# Swapping side chains on a nanobody against a RelE/ParE toxin

The target is a type II toxin-antitoxin system RelE/ParE family toxin from a Chloroflexota bacterium.

Target sequence: MSYRLGISSSAEREMRALSKDILQRIHQRISRLQEQPFAAGTRKLAGGSGYRVRVGDYRIIYVVDQADPAVTIVHVRHRREAYR

Starting nanobody, numbered sequentially along the chain: QVQLVESGGGLVQAGGSLRLSCAVSGRTSNIKAMGWFRQAPGKEREFVATINWSIGLTLYADSVKGRFTISRDTAKNMVFLQMNSLKIEDTALYYCAVGEGGDYYHVNAKRGYDYWGQGTQVTVSS

Computed backbone of the complex, before any changes:
């Protein structure tokens, strides 16, 4: 069962700044999250519905609404900047 | 107002190809995504493909993956759907849609889209 996919304006801006190679890898990971948002490699964030996965030196931060069902990409950030 | 005009539909034999086009006129500064949906007689309108306008990220319905390709021309405010290896089940009225979303938007669902074209008919015969 595929989840509906949402993309925040913040994640969109962050992805625009990425190289073509990294963006392609992030695109592929997002497609898998939409199908399986809790697959191996996901890590739950404290305080709610937040999750993250790693793609190279970047992290995809997302939320999941199982009732919708939907996955919303909230941030795509370099690991040094993930807490901004 | 934003207006969408689809073209490129028609009658084609199974296994054949068609290329749909959609032109957006009017206000264009807030496009977040453009997509294609389709509706067969007696069925609900279903998602086919979408492309994020600024980063070009694409998503496809499982039923069309590997056969259909969505692309965009941001300079001309156009979106295209290349449909290859067409099947009888692809017969439908195909709609172009534009989403102008805010902080979040859903790209593979009707509710993520604010403006719709009138549709172009694709009919696949055996």
């Amino acid at each position: 069962m595929s989840y509906r996919l949402g993309i925040s304006s913040s994640a969109e801006r962050e992805m625009r700044a990425l190289s073509k190679d990294i963006l392609q890898r992030i695109h592929q990971r997002i497609s898998r999250l939409q199908e399986q948002p809790f697959a191996a490699g996901t890590r739950k964030l404290a305080g709610g519905s937040g999750y993250r996965v790693r793609v190279g030196d970047y992290r995809i931060i997302y939320v999941v609404d199982q009732a919708d069902p939907a996955v919303t990409i909230v941030h795509v950030r370099h690991r040094r900047e993930a807490y901004r | 107002q934003v207006q969408l005009v689809e073209s490129g539909g028609g009658l084609v034999q199974a296994g054949g190809s068609l290329r749909l086009s959609c032109a957006v006129s009017g206000r264009t500064s807030n496009i977040k995504a453009m997509g294609w949906f389709r509706q067969a007689p007696g069925k609900e309108r279903e998602f086919v493909a979408t492309i994020n306008w600024s980063i070009g990220l694409t998503l496809y319905a499982d039923s069309v993956k590997g056969r259909f390709t969505i692309s965009r021309d941001t300079a001309k405010n156009m979106v295209f759907l290349q449909m290859n290896s067409l099947k009888i089940e692809d017969t439908a009225l195909y709609y172009c849609a534009v989403g102008e979303g805010g902080d979040y938007y859903h790209v593979n669902a009707k509710r993520g889209y604010d403006y719709w074209g009138q549709g172009t008919q694709v009919t696949v015969s055996s």

Every structure and binding effect here is computed, and none is measured.

## Valine in place of Lys110

Would valine in place of the binder's Lys110 tighten or loosen the grip on the target?

Prediction: Neither, likely. Neither side chain at this CDR3 position keeps a steady contact with the target, so the charge seems dispensable. Elsewhere, binder Leu57 reaches target Ile7, while binder Tyr105 loses its hydrogen bond to target Glu12. The starting design remains the parent sequence, the best so far and the base for the next mutant.

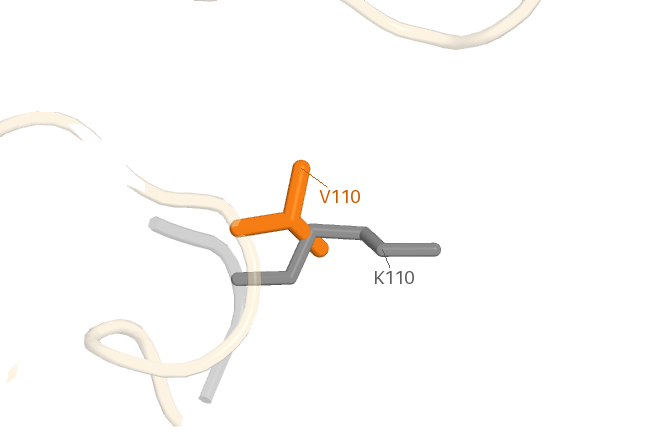
Valine in place of Lys110, with the old side chain gray and the new one orange; target residues, blue in these close-ups, are too distant to appear. Each close-up shows one of several predicted models, with close polar atoms joined by dashes; the discussion ignores those that don't recur across predictions.

## Alanine in place of Ser54

Would you expect alanine in place of Ser54 to loosen this binder's hold?

Prediction: No, the hold is about the same. In CDR2, serine hydrogen-bonds to Glu12 and Arg16 on a target helix. Alanine simply rests against Glu12, which suggests the hydroxyl adds little. Serine stays.

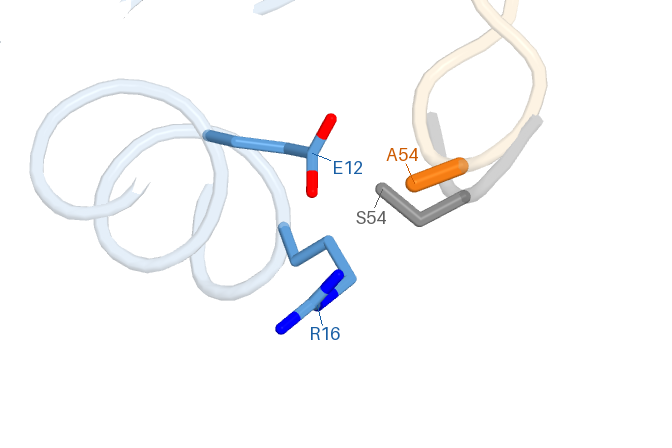
Alanine in place of Ser54, with target Glu12 and Arg16.

## Glycine in place of Ala109

Quick sanity check on glycine in place of Ala109: gain, loss, or wash?

Prediction: Wash. Removing this CDR3 methyl group ends a contact with target Arg4, and the binder's backbone hydrogen bonds to target Ser9 also go. The contacts don't explain why this costs so little. Alanine stays.

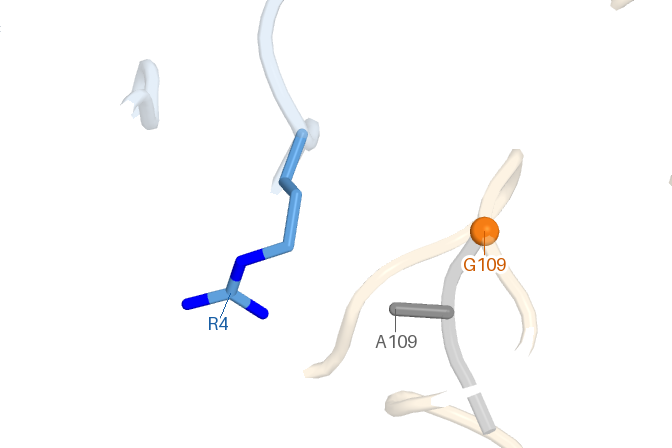
Glycine in place of Ala109, with target Arg4.

## Arginine in place of Leu59

Does arginine in place of Leu59 improve binding?

Prediction: No, it makes binding worse. This CDR2 leucine lies against target Leu5, and the mutant has no reliable modelled placement. A long, charged side chain probably suits that greasy neighbor poorly. Leucine stays.

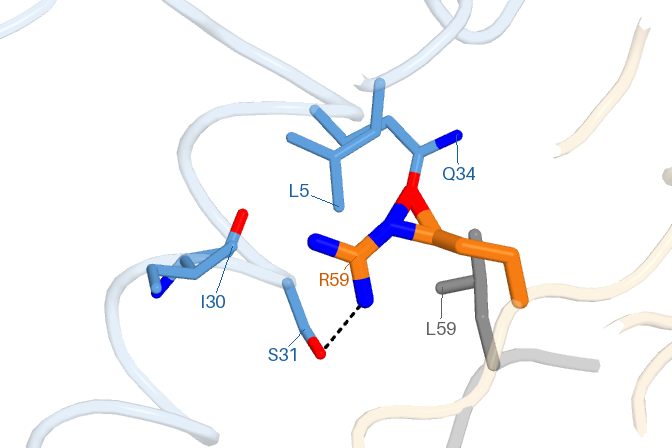
Arginine in place of Leu59, with target Leu5, Ile30, Ser31 and Gln34.

## Glutamine in place of Leu59, histidine in place of Asp103

With glutamine in place of Leu59 and histidine in place of Asp103, does the mutant bind more tightly or more loosely than the parent sequence?

Prediction: Neither; it binds about as well. Glutamine preserves the contact with target Leu5 and hydrogen-bonds to target Gln34, so an uncharged polar group appears acceptable here. In CDR3, histidine maintains the backbone link to target Ser9. Meanwhile, binder Asn108 loses its bond to target Tyr3. Neither swap is kept.

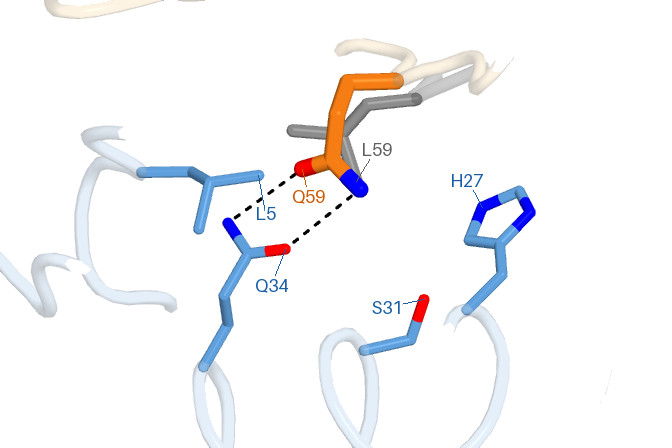
Glutamine in place of Leu59, with target Leu5, His27, Ser31 and Gln34.

## Leucine in place of Val107

Would leucine in place of Val107 tighten or loosen the grip?

Prediction: Tighten it. Both residues hydrogen-bond, backbone to backbone, with Leu5 on a target strand. Valine's side chain also touches Leu5, whereas leucine reaches target Ile7, plausibly a better hydrophobic fit. Binder Ile55 gains a backbone bond to target His27, though CDR3 gives up some contacts with target residues 7 to 9. This mutant becomes the parent sequence.

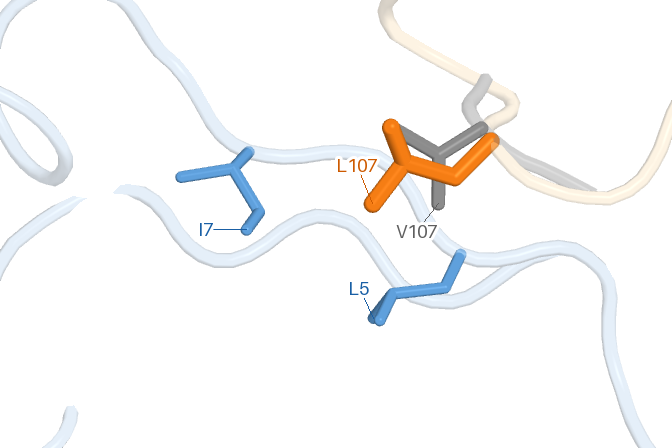
Leucine in place of Val107, with target Leu5 and Ile7.

## Tryptophan in place of Leu107

Would you expect tryptophan in place of Leu107 to loosen the hold?

Prediction: Yes, it loosens. The backbone bond survives, but the ring leans on target Leu5 instead of Ile7, and binder Ile55 loses its bond to target His27. A salt bridge from binder Arg111 to target Asp68 doesn't make up the difference. The ring may be too bulky to sit where leucine does, and leucine stays.

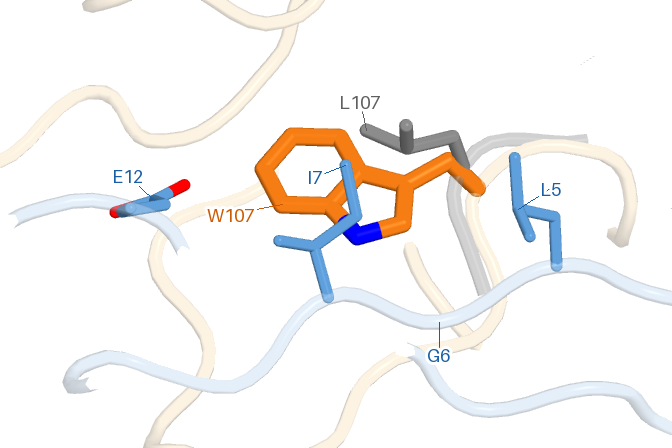
Tryptophan in place of Leu107, with target Leu5, Gly6, Ile7 and Glu12.

## Valine in place of Leu107, tyrosine in place of Asn108

Valine in place of Leu107 plus tyrosine in place of Asn108: gain, loss, or wash?

Prediction: Loss, and a large one, with no dependable bound arrangement. Asparagine hydrogen-bonds to the backbone of target Tyr3 and Leu5 and lies against target Arg4. The starting design docks with valine at 107, so suspicion falls mainly on tyrosine, whose ring cannot mimic that small amide. Both swaps are dropped.

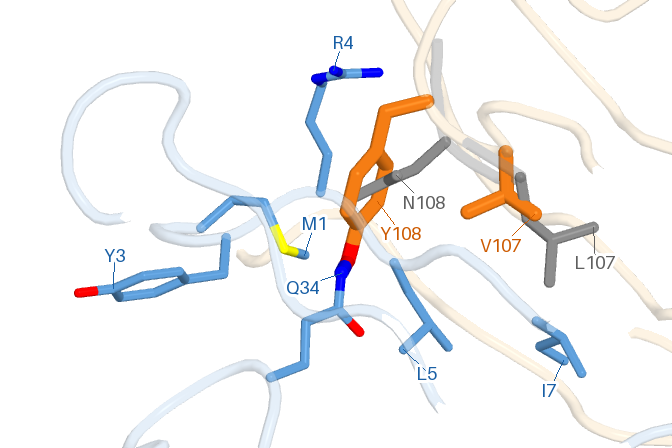
Valine in place of Leu107 and tyrosine in place of Asn108, with target residues including Tyr3, Arg4, Leu5 and Ile7.

## Arginine in place of Ser54

Does arginine in place of Ser54 improve binding?

Prediction: No, it weakens it. Arginine trades serine's hydrogen bond to target Glu12 for a salt bridge, but also brings a positive charge beside target Arg16. Since alanine is tolerated, repulsion or crowding is the likely cost. Serine stays.

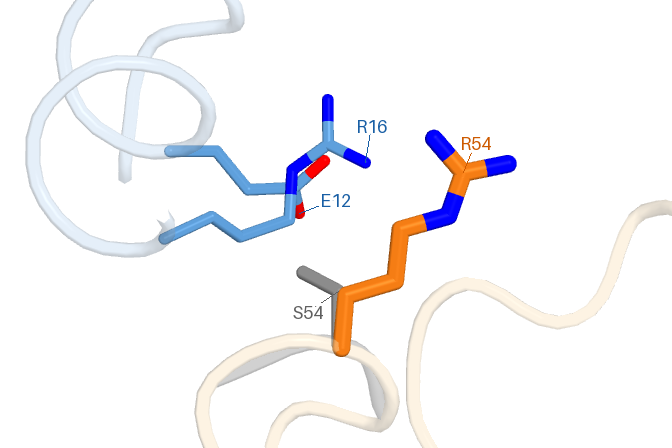
Arginine in place of Ser54, with target Glu12 and Arg16.

## Alanine in place of Ile55, tryptophan in place of Asn108

With alanine in place of Ile55 and tryptophan in place of Asn108, is binding tighter or looser?

Prediction: Much looser, and the complex cannot be modelled with confidence. Alanine removes most of a CDR2 side chain that sits against target Met15 and Arg16. Tryptophan replaces the amide that bonds to the target's backbone. Either could be responsible, and neither is kept.

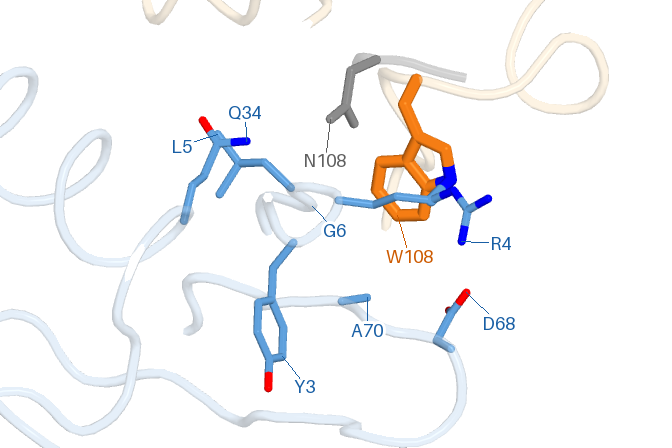
Tryptophan in place of Asn108, with target residues including Tyr3, Arg4 and Leu5.

## Lysine in place of Leu107

Would lysine in place of Leu107 tighten or loosen the grip?

Prediction: Loosen it, by a lot. No trustworthy placement emerges. Leucine nestles against target Ile7, and a charge is probably costly to bury on that hydrophobic patch. Leucine stays.

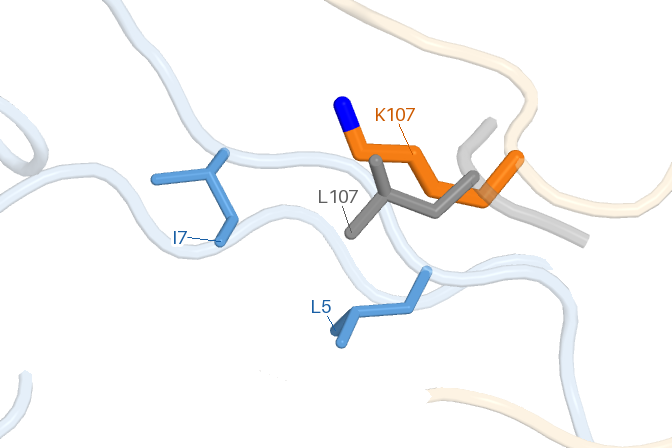
Lysine in place of Leu107, with target Leu5 and Ile7.

## Arginine in place of Tyr105

Would you expect arginine in place of Tyr105 to loosen the hold?

Prediction: No, it is roughly unchanged. In the parent sequence, this CDR3 residue holds target Gly6 through its backbone, and arginine does the same. That may be why such a different side chain passes. Tyrosine stays for this round.

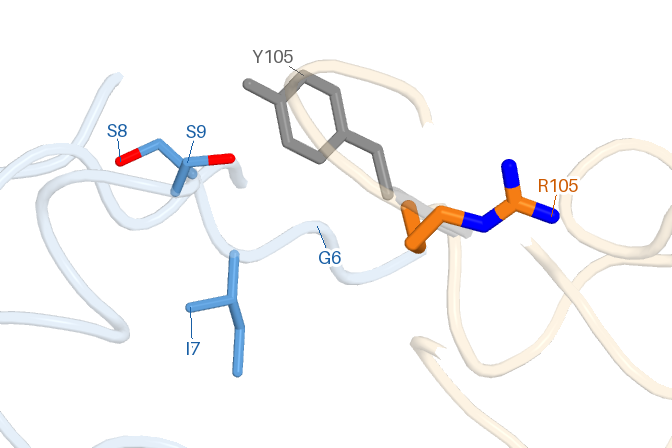
Arginine in place of Tyr105, with target Gly6, Ile7, Ser8 and Ser9.

## Isoleucine in place of Tyr105 and His106

Isoleucine in place of both Tyr105 and His106: gain, loss, or wash?

Prediction: Gain. The backbone bond at 105 moves from target Gly6 to Ile7. Ile106 only grazes the strand, where histidine rests on target Arg4. Binder Lys32 and Gly102 gain hydrogen bonds to target Ser9, and binder Tyr104 meets target Ser8, though binder Ser54 lets go of target Glu12.

Isoleucine favors an extended backbone, which may help CDR3 lie along the target strand, but neither swap can be credited alone. Both enter the parent sequence.

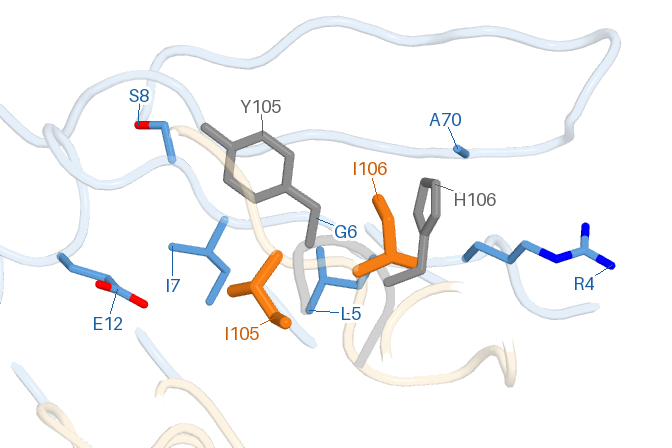
Isoleucine in place of Tyr105 and His106, with target residues including Arg4, Leu5, Gly6, Ile7 and Ser8.

## Arginine in place of Lys32

Does arginine in place of Lys32 improve binding?

Prediction: Yes. This CDR1 position keeps its salt bridge to target Glu12. Arginine gives up lysine's hydrogen bond to target Ser9 but also lies against Glu12, so its broad, flat tip may engage the acid more fully. Arg32 is carried forward.

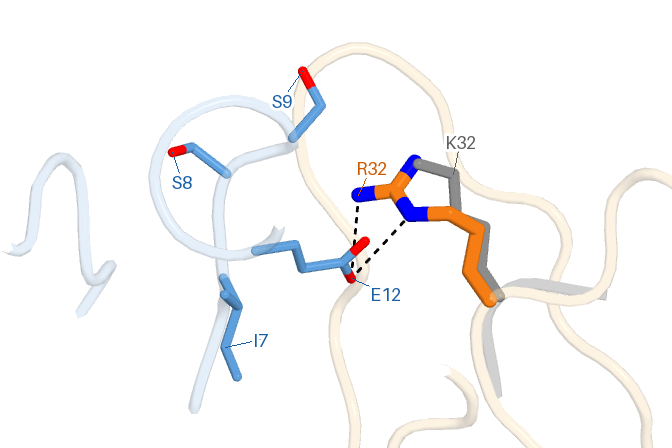
Arginine in place of Lys32, with target Ile7, Ser8, Ser9 and Glu12.

## Valine in place of Ile55

With valine in place of Ile55, does the mutant bind more tightly or more loosely?

Prediction: Neither; it does about as well. Valine still touches target Met15 and Arg16 and keeps the backbone bond to target His27. Isoleucine's extra carbon seems optional, but the parent sequence is unchanged.

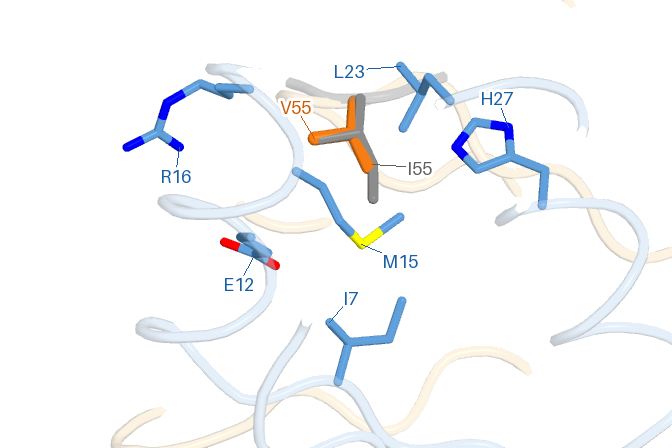
Valine in place of Ile55, with target residues including Met15, Arg16 and His27.

## Leucine in place of Thr58

Would leucine in place of Thr58 tighten or loosen the grip?

Prediction: Neither, likely. This CDR2 threonine only brushes target Ser31, and leucine finds no lasting partner. Added hydrophobic bulk presumably does little with nothing to cover. Threonine stays.

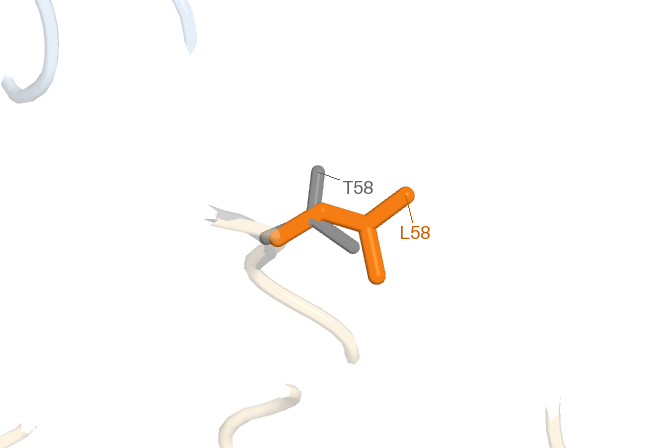
Leucine in place of Thr58, with no target residue near enough to draw.

## Histidine in place of Ile105

Would you expect histidine in place of Ile105 to loosen the hold?

Prediction: Yes, it loosens. The backbone bond to target Ile7 persists, and binder Leu107 even adds a contact with target Leu5, so the contacts don't explain the loss. Isoleucine's preference for a strand shape may matter. It stays.

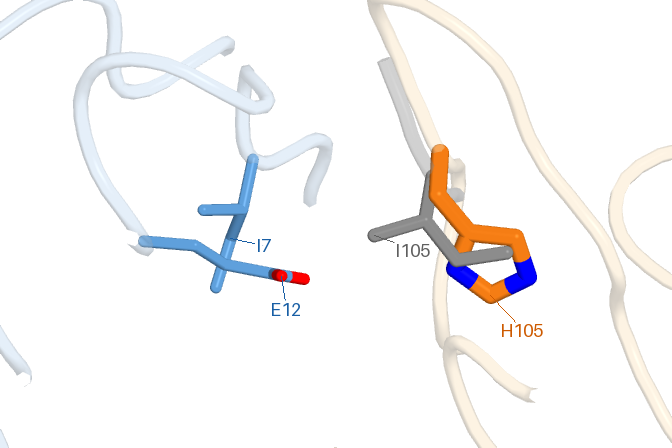
Histidine in place of Ile105, with target Ile7 and Glu12.

## Threonine in place of Asp103

Threonine in place of Asp103: gain, loss, or wash?

Prediction: Wash. Both bond to target Ser9 through the backbone, as histidine does, so the side chain appears to matter little. Aspartate stays.

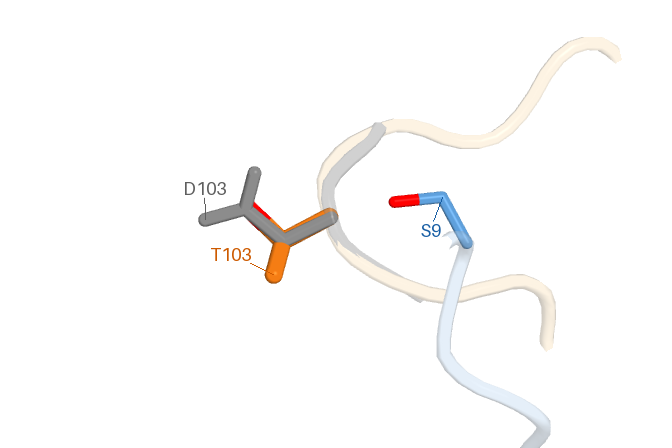
Threonine in place of Asp103, with target Ser9.

## What this target wants

The best design carries Arg32, Ile105, Ile106 and Leu107. It is predicted to bind far better than the start, with a confidently modelled interface.

Final sequence: QVQLVESGGGLVQAGGSLRLSCAVSGRTSNIRAMGWFRQAPGKEREFVATINWSIGLTLYADSVKGRFTISRDTAKNMVFLQMNSLKIEDTALYYCAVGEGGDYIILNAKRGYDYWGQGTQVTVSS

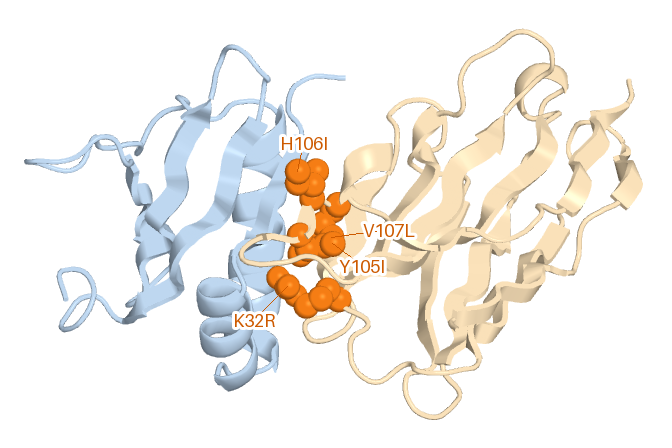
The final complex, with the target pale blue, the binder pale orange and the side chains that differ from the start as orange spheres.

The predictions favor a CDR3 that runs along the target's first strand, with binder positions 103, 105 and 107 bonding to the backbones of target Ser9, Ile7 and Leu5. Position 107 does best with a medium-sized aliphatic side chain, leucine, and the isoleucine pair at 105 and 106 is preferred. Asn108 is worth preserving for its bonds to the target's backbone, although it is only ever replaced alongside another swap.

On the helical side, the predictions favor arginine at binder position 32 facing target Glu12, and a small residue at 54. Isoleucine or valine at 55 covers target Met15 and Arg16, while an uncharged side chain at 59 meets target Leu5. Binder positions 58, 103, 109 and 110 tolerate the swaps tried.

They argue against arginine at 54 or 59, histidine at 105, lysine or tryptophan at 107, and probably aromatic rings at 108.